User: How can a binder cover a greasy patch of phenylalanine and leucine while also satisfying the charged residues around it? That is the problem at this largely helical site on Paenibacillus holo-ACP synthase.

Target: MIGVGTDIVNFSHLRAITLVQEDPFIQKTYTPNEIAQAISRPEPFYYYVTRFAGKEAVFKSLAISGEGVSLKEIEILNDAEGRPNVILHGEIAKRVLQSSCAQVKISLSYDTDYAVAFAIAADGRSI

Starting nanobody: EVQLVESGGGLVQAGGSLRLSCVASGITDGLEYMAWYRQPPGNERDWVATIVRSFTLYADSVKGRFTVSRDNAKNTLYLQMNSLEPEDTATYYCWDYRYAIWGQGTLVTVSS

Predicted structure:
Amino acid sequence: MIGVGTDIVNFSHLRAITLVQEDPFIQKTYTPNEIAQAISRPEPFYYYVTRFAGKEAVFKSLAISGEGVSLKEIEILNDAEGRPNVILHGEIAKRVLQSSCAQVKISLSYDTDYAVAFAIAADGRSI
Amino acid sequence: EVQLVESGGGLVQAGGSLRLSCVASGITDGLEYMAWYRQPPGNERDWVATIVRSFTLYADSVKGRFTVSRDNAKNTLYLQMNSLEPEDTATYYCWDYRYAIWGQGTLVTVSS
Repeated sequence: MIGVGTDIVNFSHLRAITLVQEDPFIQKTYTPNEIAQAISRPEPFYYYVTRFAGKEAVFKSLAISGEGVSLKEIEILNDAEGRPNVILHGEIAKRVLQSSCAQVKISLSYDTDYAVAFAIAADGRSI
Repeated sequence: EVQLVESGGGLVQAGGSLRLSCVASGITDGLEYMAWYRQPPGNERDWVATIVRSFTLYADSVKGRFTVSRDNAKNTLYLQMNSLEPEDTATYYCWDYRYAIWGQGTLVTVSS
């Protein structure tokens, strides 16, 4: 196990990200695949904020430099069973390949006011 | 009441630098979800940069030249603008995602 990360986000702090279609925050933070999954839901706002918490938790679990990286490089997509999976891209992926990290596991949840995320970065020996 | 007031605009020659400030009042829990926008003369308001927690995002046209930062002790958001071009001429606005409010704007004019 390389690290753990957690994050909690108050939904009220990002209220404005769903008020404007094509918001730059959305376009710069989420991949096209993540956006496609979000807009297929009745309330994309909760999906976006929960994924934001997820990206923050994953980043914290990796214990790597954040210089020159973006949250878009941490992609979180639901599989057919609705389970979130982490896919790393770009500079983050390169830095992770130079570490002993083999995989990242994530759990996401939310309630009325908060989204919470928990992530484990593992070196492939055990998780 | 939450208010945002921009300052630091002015006339500058191409290649020059300016630092814009946005002072927030009525915010007590930090400037964690903020952005800069600009409105060129006769055009729509365009996104410039966003700061969310510890992450920053930039429009492609300003990346590498502009830097967004904040000082929560002073309740102030900054935009450092380097290598200014005539196309950067605009009224610059700060924006708060949490409260969905704009500042009044500060004019930047870049002469060739």

Reply: The structures here are modeled, so read every binding effect as a prediction rather than a measurement. Numbering runs sequentially along each chain, without an antibody scheme. Each design is compared with the reference, the best so far, initially the starting nanobody.

User: Binder L57 in CDR2 rests against target F25 and K28. What does the replacement L57I do?

Reply: Predicted affinity holds about level. Isoleucine meets the same two residues, suggesting that either branching pattern fits. The reference keeps L57.

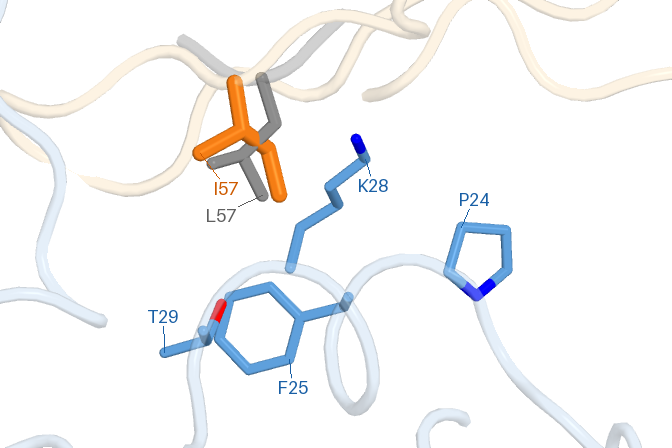
L57I beside target F25 and K28, with the old side chain gray, the new one orange and target residues blue. In every panel, a dashed line is a polar contact in that particular model; some don't hold up in repeat predictions, and the text doesn't count them.

User: R98 in CDR3 lies against target H13. What about R98S?

Reply: The predicted effect is neutral, so R98 stays. Serine still touches H13 and hydrogen-bonds to its backbone, so a long, charged side chain seems unnecessary here.

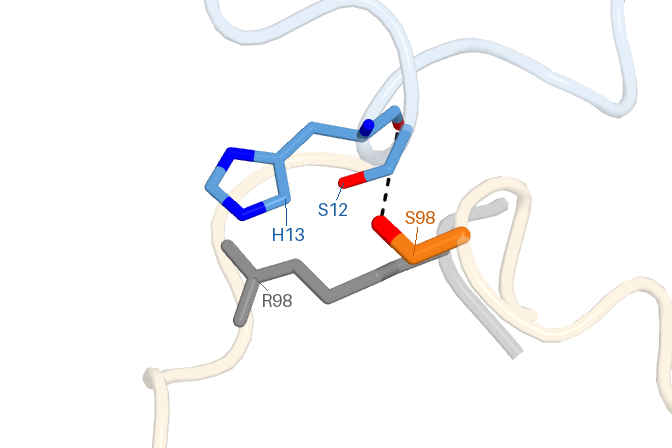
R98S near target S12 and H13.

User: R53 in CDR2 forms a salt bridge with target D7 and a hydrogen bond to the target I8 backbone. Suppose R53Y joins L57Y, at target F25 and K28, and R98L, at target H13?

Reply: That design underperforms badly in silico and is dropped. No reliable binding arrangement emerges. Losing the salt bridge is a plausible cause, but the three replacements cannot be separated.

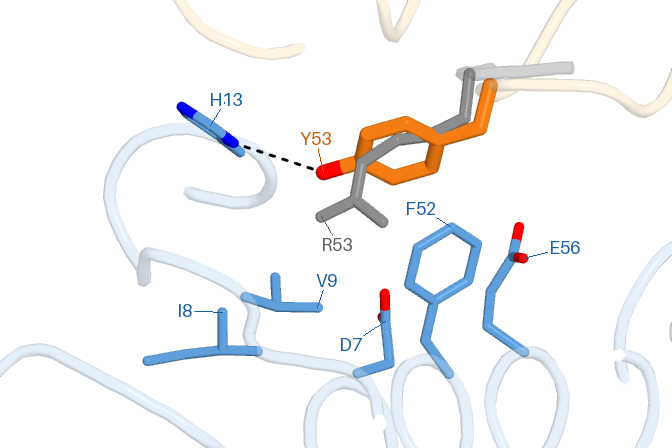
R53Y with target D7, I8 and F52.

User: Y33 in CDR1 contacts target H13 and L14. What follows from Y33F?

Reply: Predicted affinity rises, and this becomes the reference. F33 keeps both contacts and reaches target F52, while binder Y97 gains a backbone-to-backbone hydrogen bond with target A16. Without its hydroxyl, the ring probably settles more easily among nonpolar neighbors.

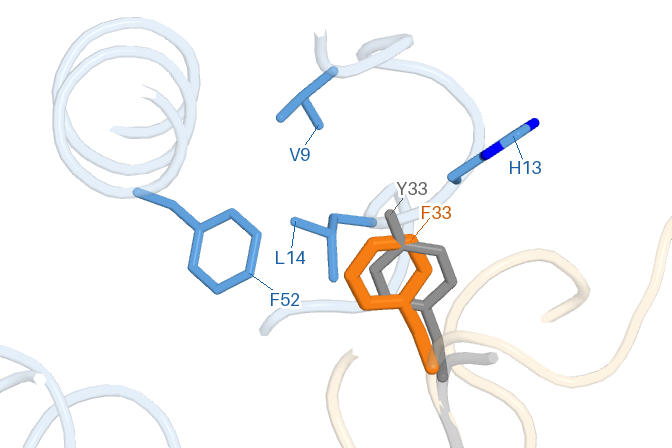
Y33F among target V9, H13, L14 and F52.

User: Binder V52 sits on target F25 and F52, binder S54 grazes target E56, and binder R98 now hydrogen-bonds to target H13. How do V52A, S54R and R98N fare together?

Reply: Predicted affinity is much higher, and all three enter the reference. A52 keeps both aromatic contacts. R54 forms a salt bridge with target E56 and lies against target F59, though close to the like charge of target K60. N98 touches H13 and hydrogen-bonds to target R15 through both side chain and backbone.

Elsewhere, binder F33 reaches target F25, binder Y97 adds a backbone bond with target R15, and binder R53 leaves target F52. Closer packing and new polar bonds may both help, but no single replacement can take the credit.

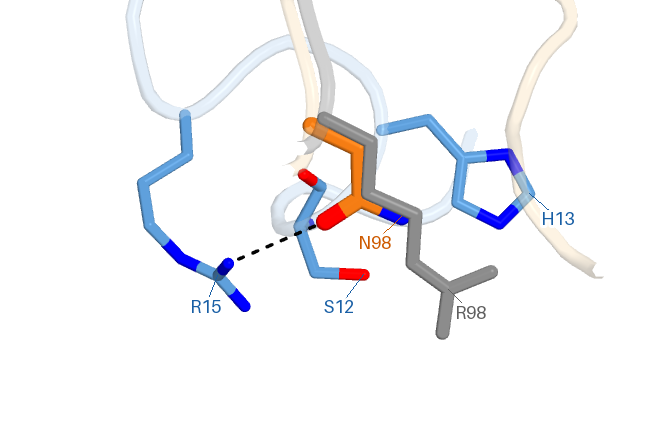
R98N beside target S12, H13 and R15.

User: F55 in CDR2 touches target E56, F59 and L71. What happens with F55Y?

Reply: It performs about the same in silico, and F55 remains. Tyrosine hydrogen-bonds to E56 and picks up target F52 but gives up F59, apparently an even trade.

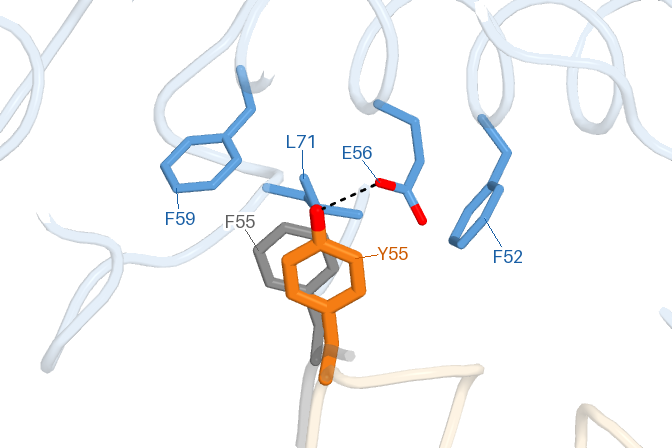
F55Y among target F52, E56, F59 and L71.

User: Y97 in CDR3 spans target L14, A16, I17, D23 and F25, hydrogen-bonds to D23, and pairs its backbone with target R15 and A16. And Y97V?

Reply: Predicted affinity falls steeply, so Y97 is retained. The nanobody cannot be placed with confidence. Valine is presumably too short to cover that surface, and it has no hydroxyl for D23.

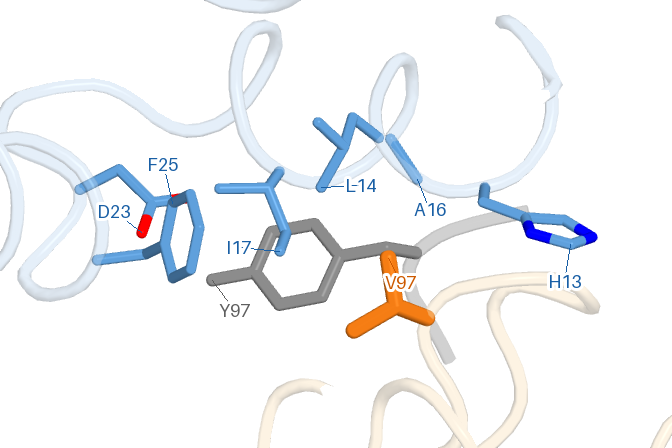
Y97V with target L14, A16, I17, D23 and F25.

User: What about R53V alone, where arginine engages target D7 and the I8 backbone?

Reply: The predicted effect is strongly negative, and R53 stays. Again there is no dependable pose to inspect. Valine's side chain can form neither bond, which suggests that the arginine is an anchor.

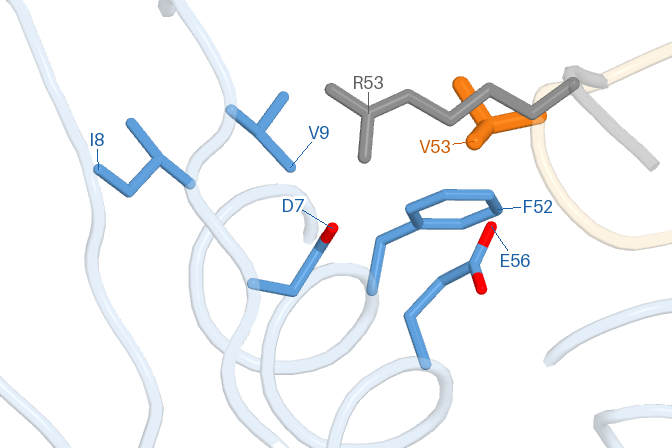
R53V laid onto the reference pose, near target D7, I8 and F52.

User: Binder R54 pairs with target E56, binder Y97 covers the patch around target L14 and D23, and binder N98 bonds to target R15. What do R54N, Y97N and N98G do?

Reply: Together they underperform by a wide margin in silico, and none is kept. N54 has no stable contact, and G98 only skims the target. N97 bonds to the target A16 and I17 backbone but misses target D23 and F25. Binder E32 also loses its hydrogen bond to target H13. The cost is probably spread over several losses.

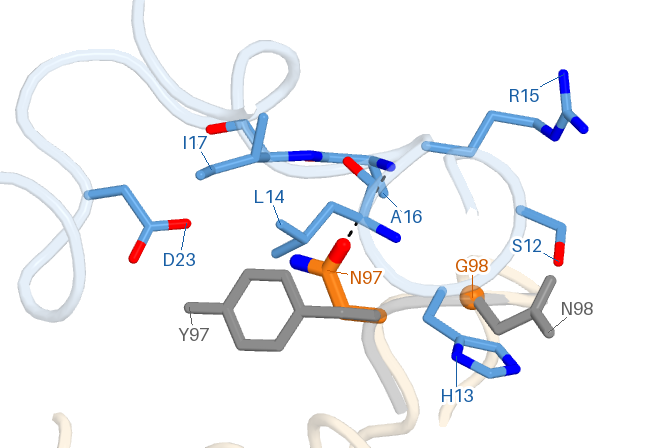
Y97N and N98G near target H13, R15, A16 and D23.

User: Take that hydrogen bond from E32 in CDR1 to target H13. How does E32D compare?

Reply: Predicted affinity is lower, so E32 remains. Aspartate hardly reaches H13, likely because it is one methylene shorter. New contacts from binder R53 and R54 to target F52 and K60, respectively, do not appear to compensate.

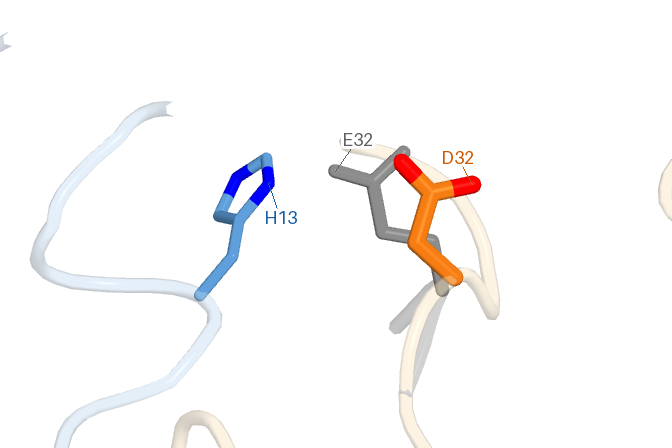
E32D beside target H13.

User: Binder A52 meets target F25 and F52, binder F55 meets target E56, F59 and L71, and binder N98 meets target H13 and R15. What comes of A52V, F55Q and N98R?

Reply: There is a large fall in predicted affinity, and the reference stands. V52 touches the same rings, while Q55 retains only L71, bonding to its backbone. R98 bonds to H13 but holds R15 only through its own backbone. Binder E32 loses its H13 bond, binder F33 its F25 contact and binder Y97 its R15 bond. Removing the ring may contribute, as may the two reversions.

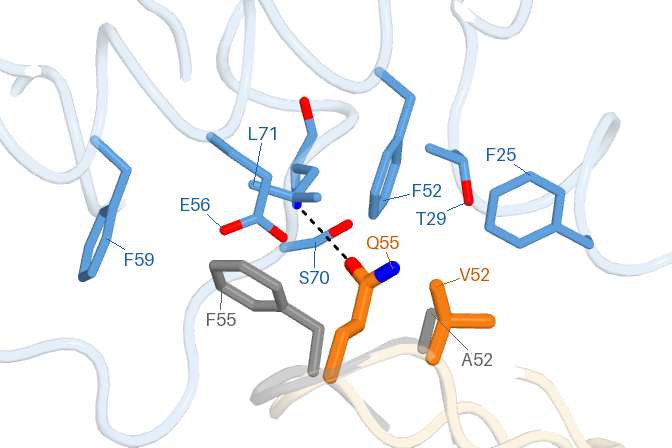
F55Q and A52V among target F25, F52, F59 and L71.

User: Binder F33 nestles among target H13, L14, F25 and F52. What about F33S?

Reply: It underperforms severely in silico and is set aside. Serine bonds to the H13 backbone, but the ring's packing disappears. Binder E32 loses its H13 bond and binder Y97 its L14 contact, so the ring seems to support its neighbors too.

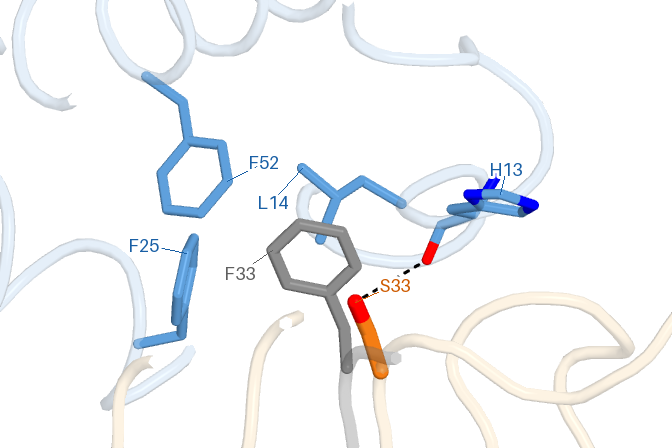
F33S with target H13, L14, F25 and F52.

User: Consider R53W, Y97H and Y99V. The arginine bonds to target D7 and I8, the first tyrosine covers the target L14 and D23 patch, and the second just brushes target R15.

Reply: Predicted affinity is far lower, and nothing carries forward. No trustworthy pose is available. Positions 53 and 97 are each sensitive to a single replacement, making them likelier causes than position 99.

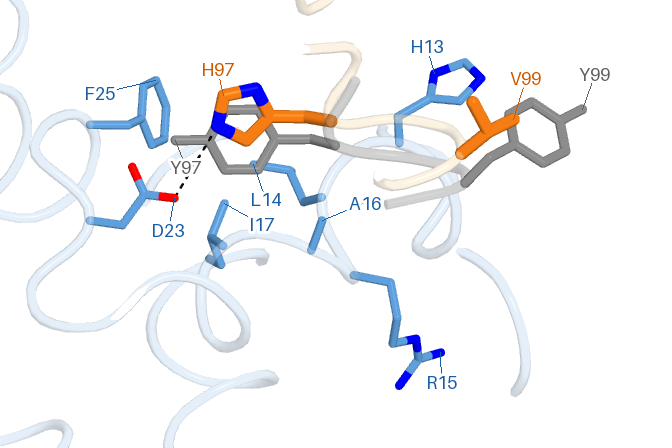
Y97H and Y99V near target R15, A16, D23 and F25.

User: How about F33Y, in the pocket by target L14 and F25, with L57F, against target F25 and K28, and N98L, where asparagine bonds to target R15?

Reply: The predicted effect is negative, leaving the reference unchanged. F57 keeps leucine's partners, but binder Y33 and Y97 both lack contact with target F25. L98 lies against target S12 and H13 without bonding to R15. The returning hydroxyl could account for part of this, consistent with Y33F.

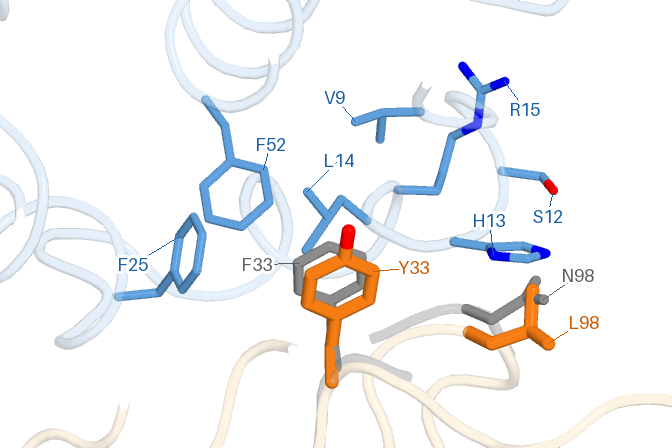
F33Y and N98L among target H13, L14, R15 and F25.

User: Binder E32 bonds to target H13. In CDR3, W95 rests on target A16, and A100 lightly touches target A16 and L19. What do E32L, W95F and A100S give?

Reply: Predicted affinity falls sharply, and all three are discarded. L32 touches H13 without a hydrogen bond, while F95 and S100 keep similar contacts. Binder F33 loses target F25, and binder Y97 and N98 each lose a bond to target R15. The loops may shift, though the responsible replacement is unclear.

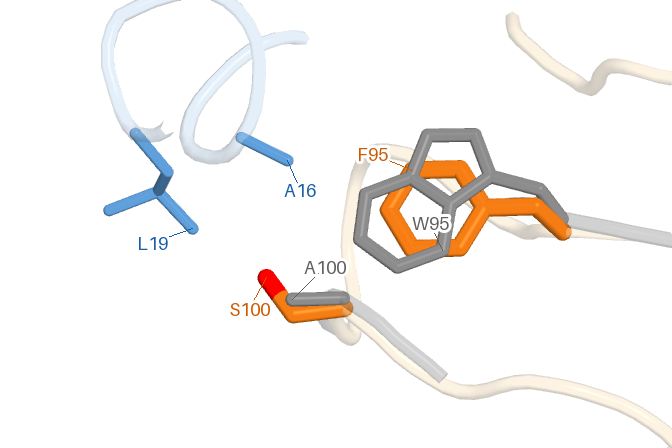
W95F and A100S beside target A16 and L19.

User: Binder G30 grazes target H13, binder R54 pairs with target E56, and binder N98 bonds to target R15. What about G30K, R54K and N98T?

Reply: Predicted affinity is essentially unchanged, so the reference stays. K30 finds no lasting partner, and K54 scarcely meets E56. T98 bonds to the H13 backbone and keeps a backbone bond to R15. Binder D29, F33 and T50 gain contacts with target H13, V9 and F25, respectively. Either these offset the lost salt bridge, or that bridge contributes little.

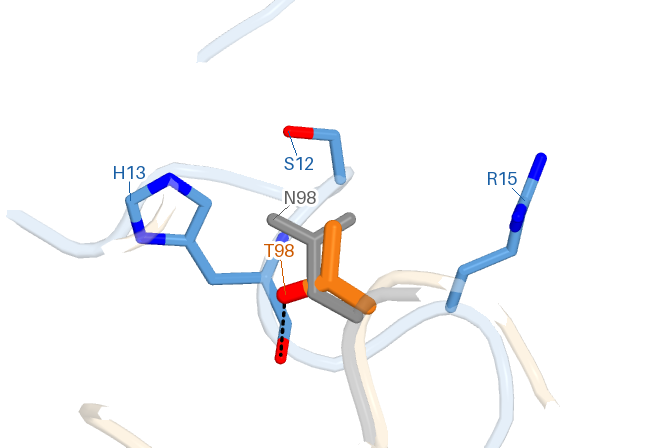
N98T near target S12, H13 and R15.

User: Which design is best overall?

Reply: The one carrying Y33F, V52A, S54R and R98N. It greatly outperforms the start in silico, with a confidently modeled interface.

Final nanobody: EVQLVESGGGLVQAGGSLRLSCVASGITDGLEFMAWYRQPPGNERDWVATIARRFTLYADSVKGRFTVSRDNAKNTLYLQMNSLEPEDTATYYCWDYNYAIWGQGTLVTVSS

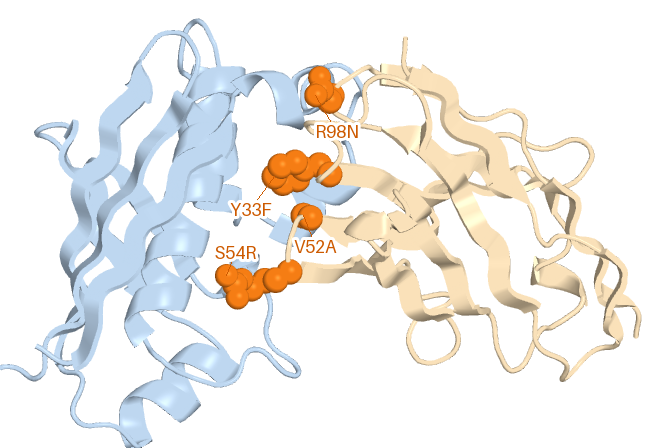
The whole final complex, with the target pale blue, the binder pale orange and side chains that differ from the start as orange spheres.

User: What does this target want from a binder?

Reply: The predictions favor aromatic rings over the hydrophobic patch around target L14 and F25: phenylalanine at binder position 33, and tyrosine at 97, whose hydroxyl reaches target D23. Around them, they favor arginine at 53 for target D7 and I8, and glutamate at 32 for target H13.

Binder A52, R54 and N98 are favored as a group, although a design with lysine at 54 and threonine at 98 does about as well. Position 55 accepts phenylalanine or tyrosine, and 57 leucine or isoleucine. Framework W47 and D60 both meet target K28, but their importance is untested.

The predictions argue against shrinking 33 or 97, adding a hydroxyl at 33, shortening the acid at 32, or giving up the arginine at 53.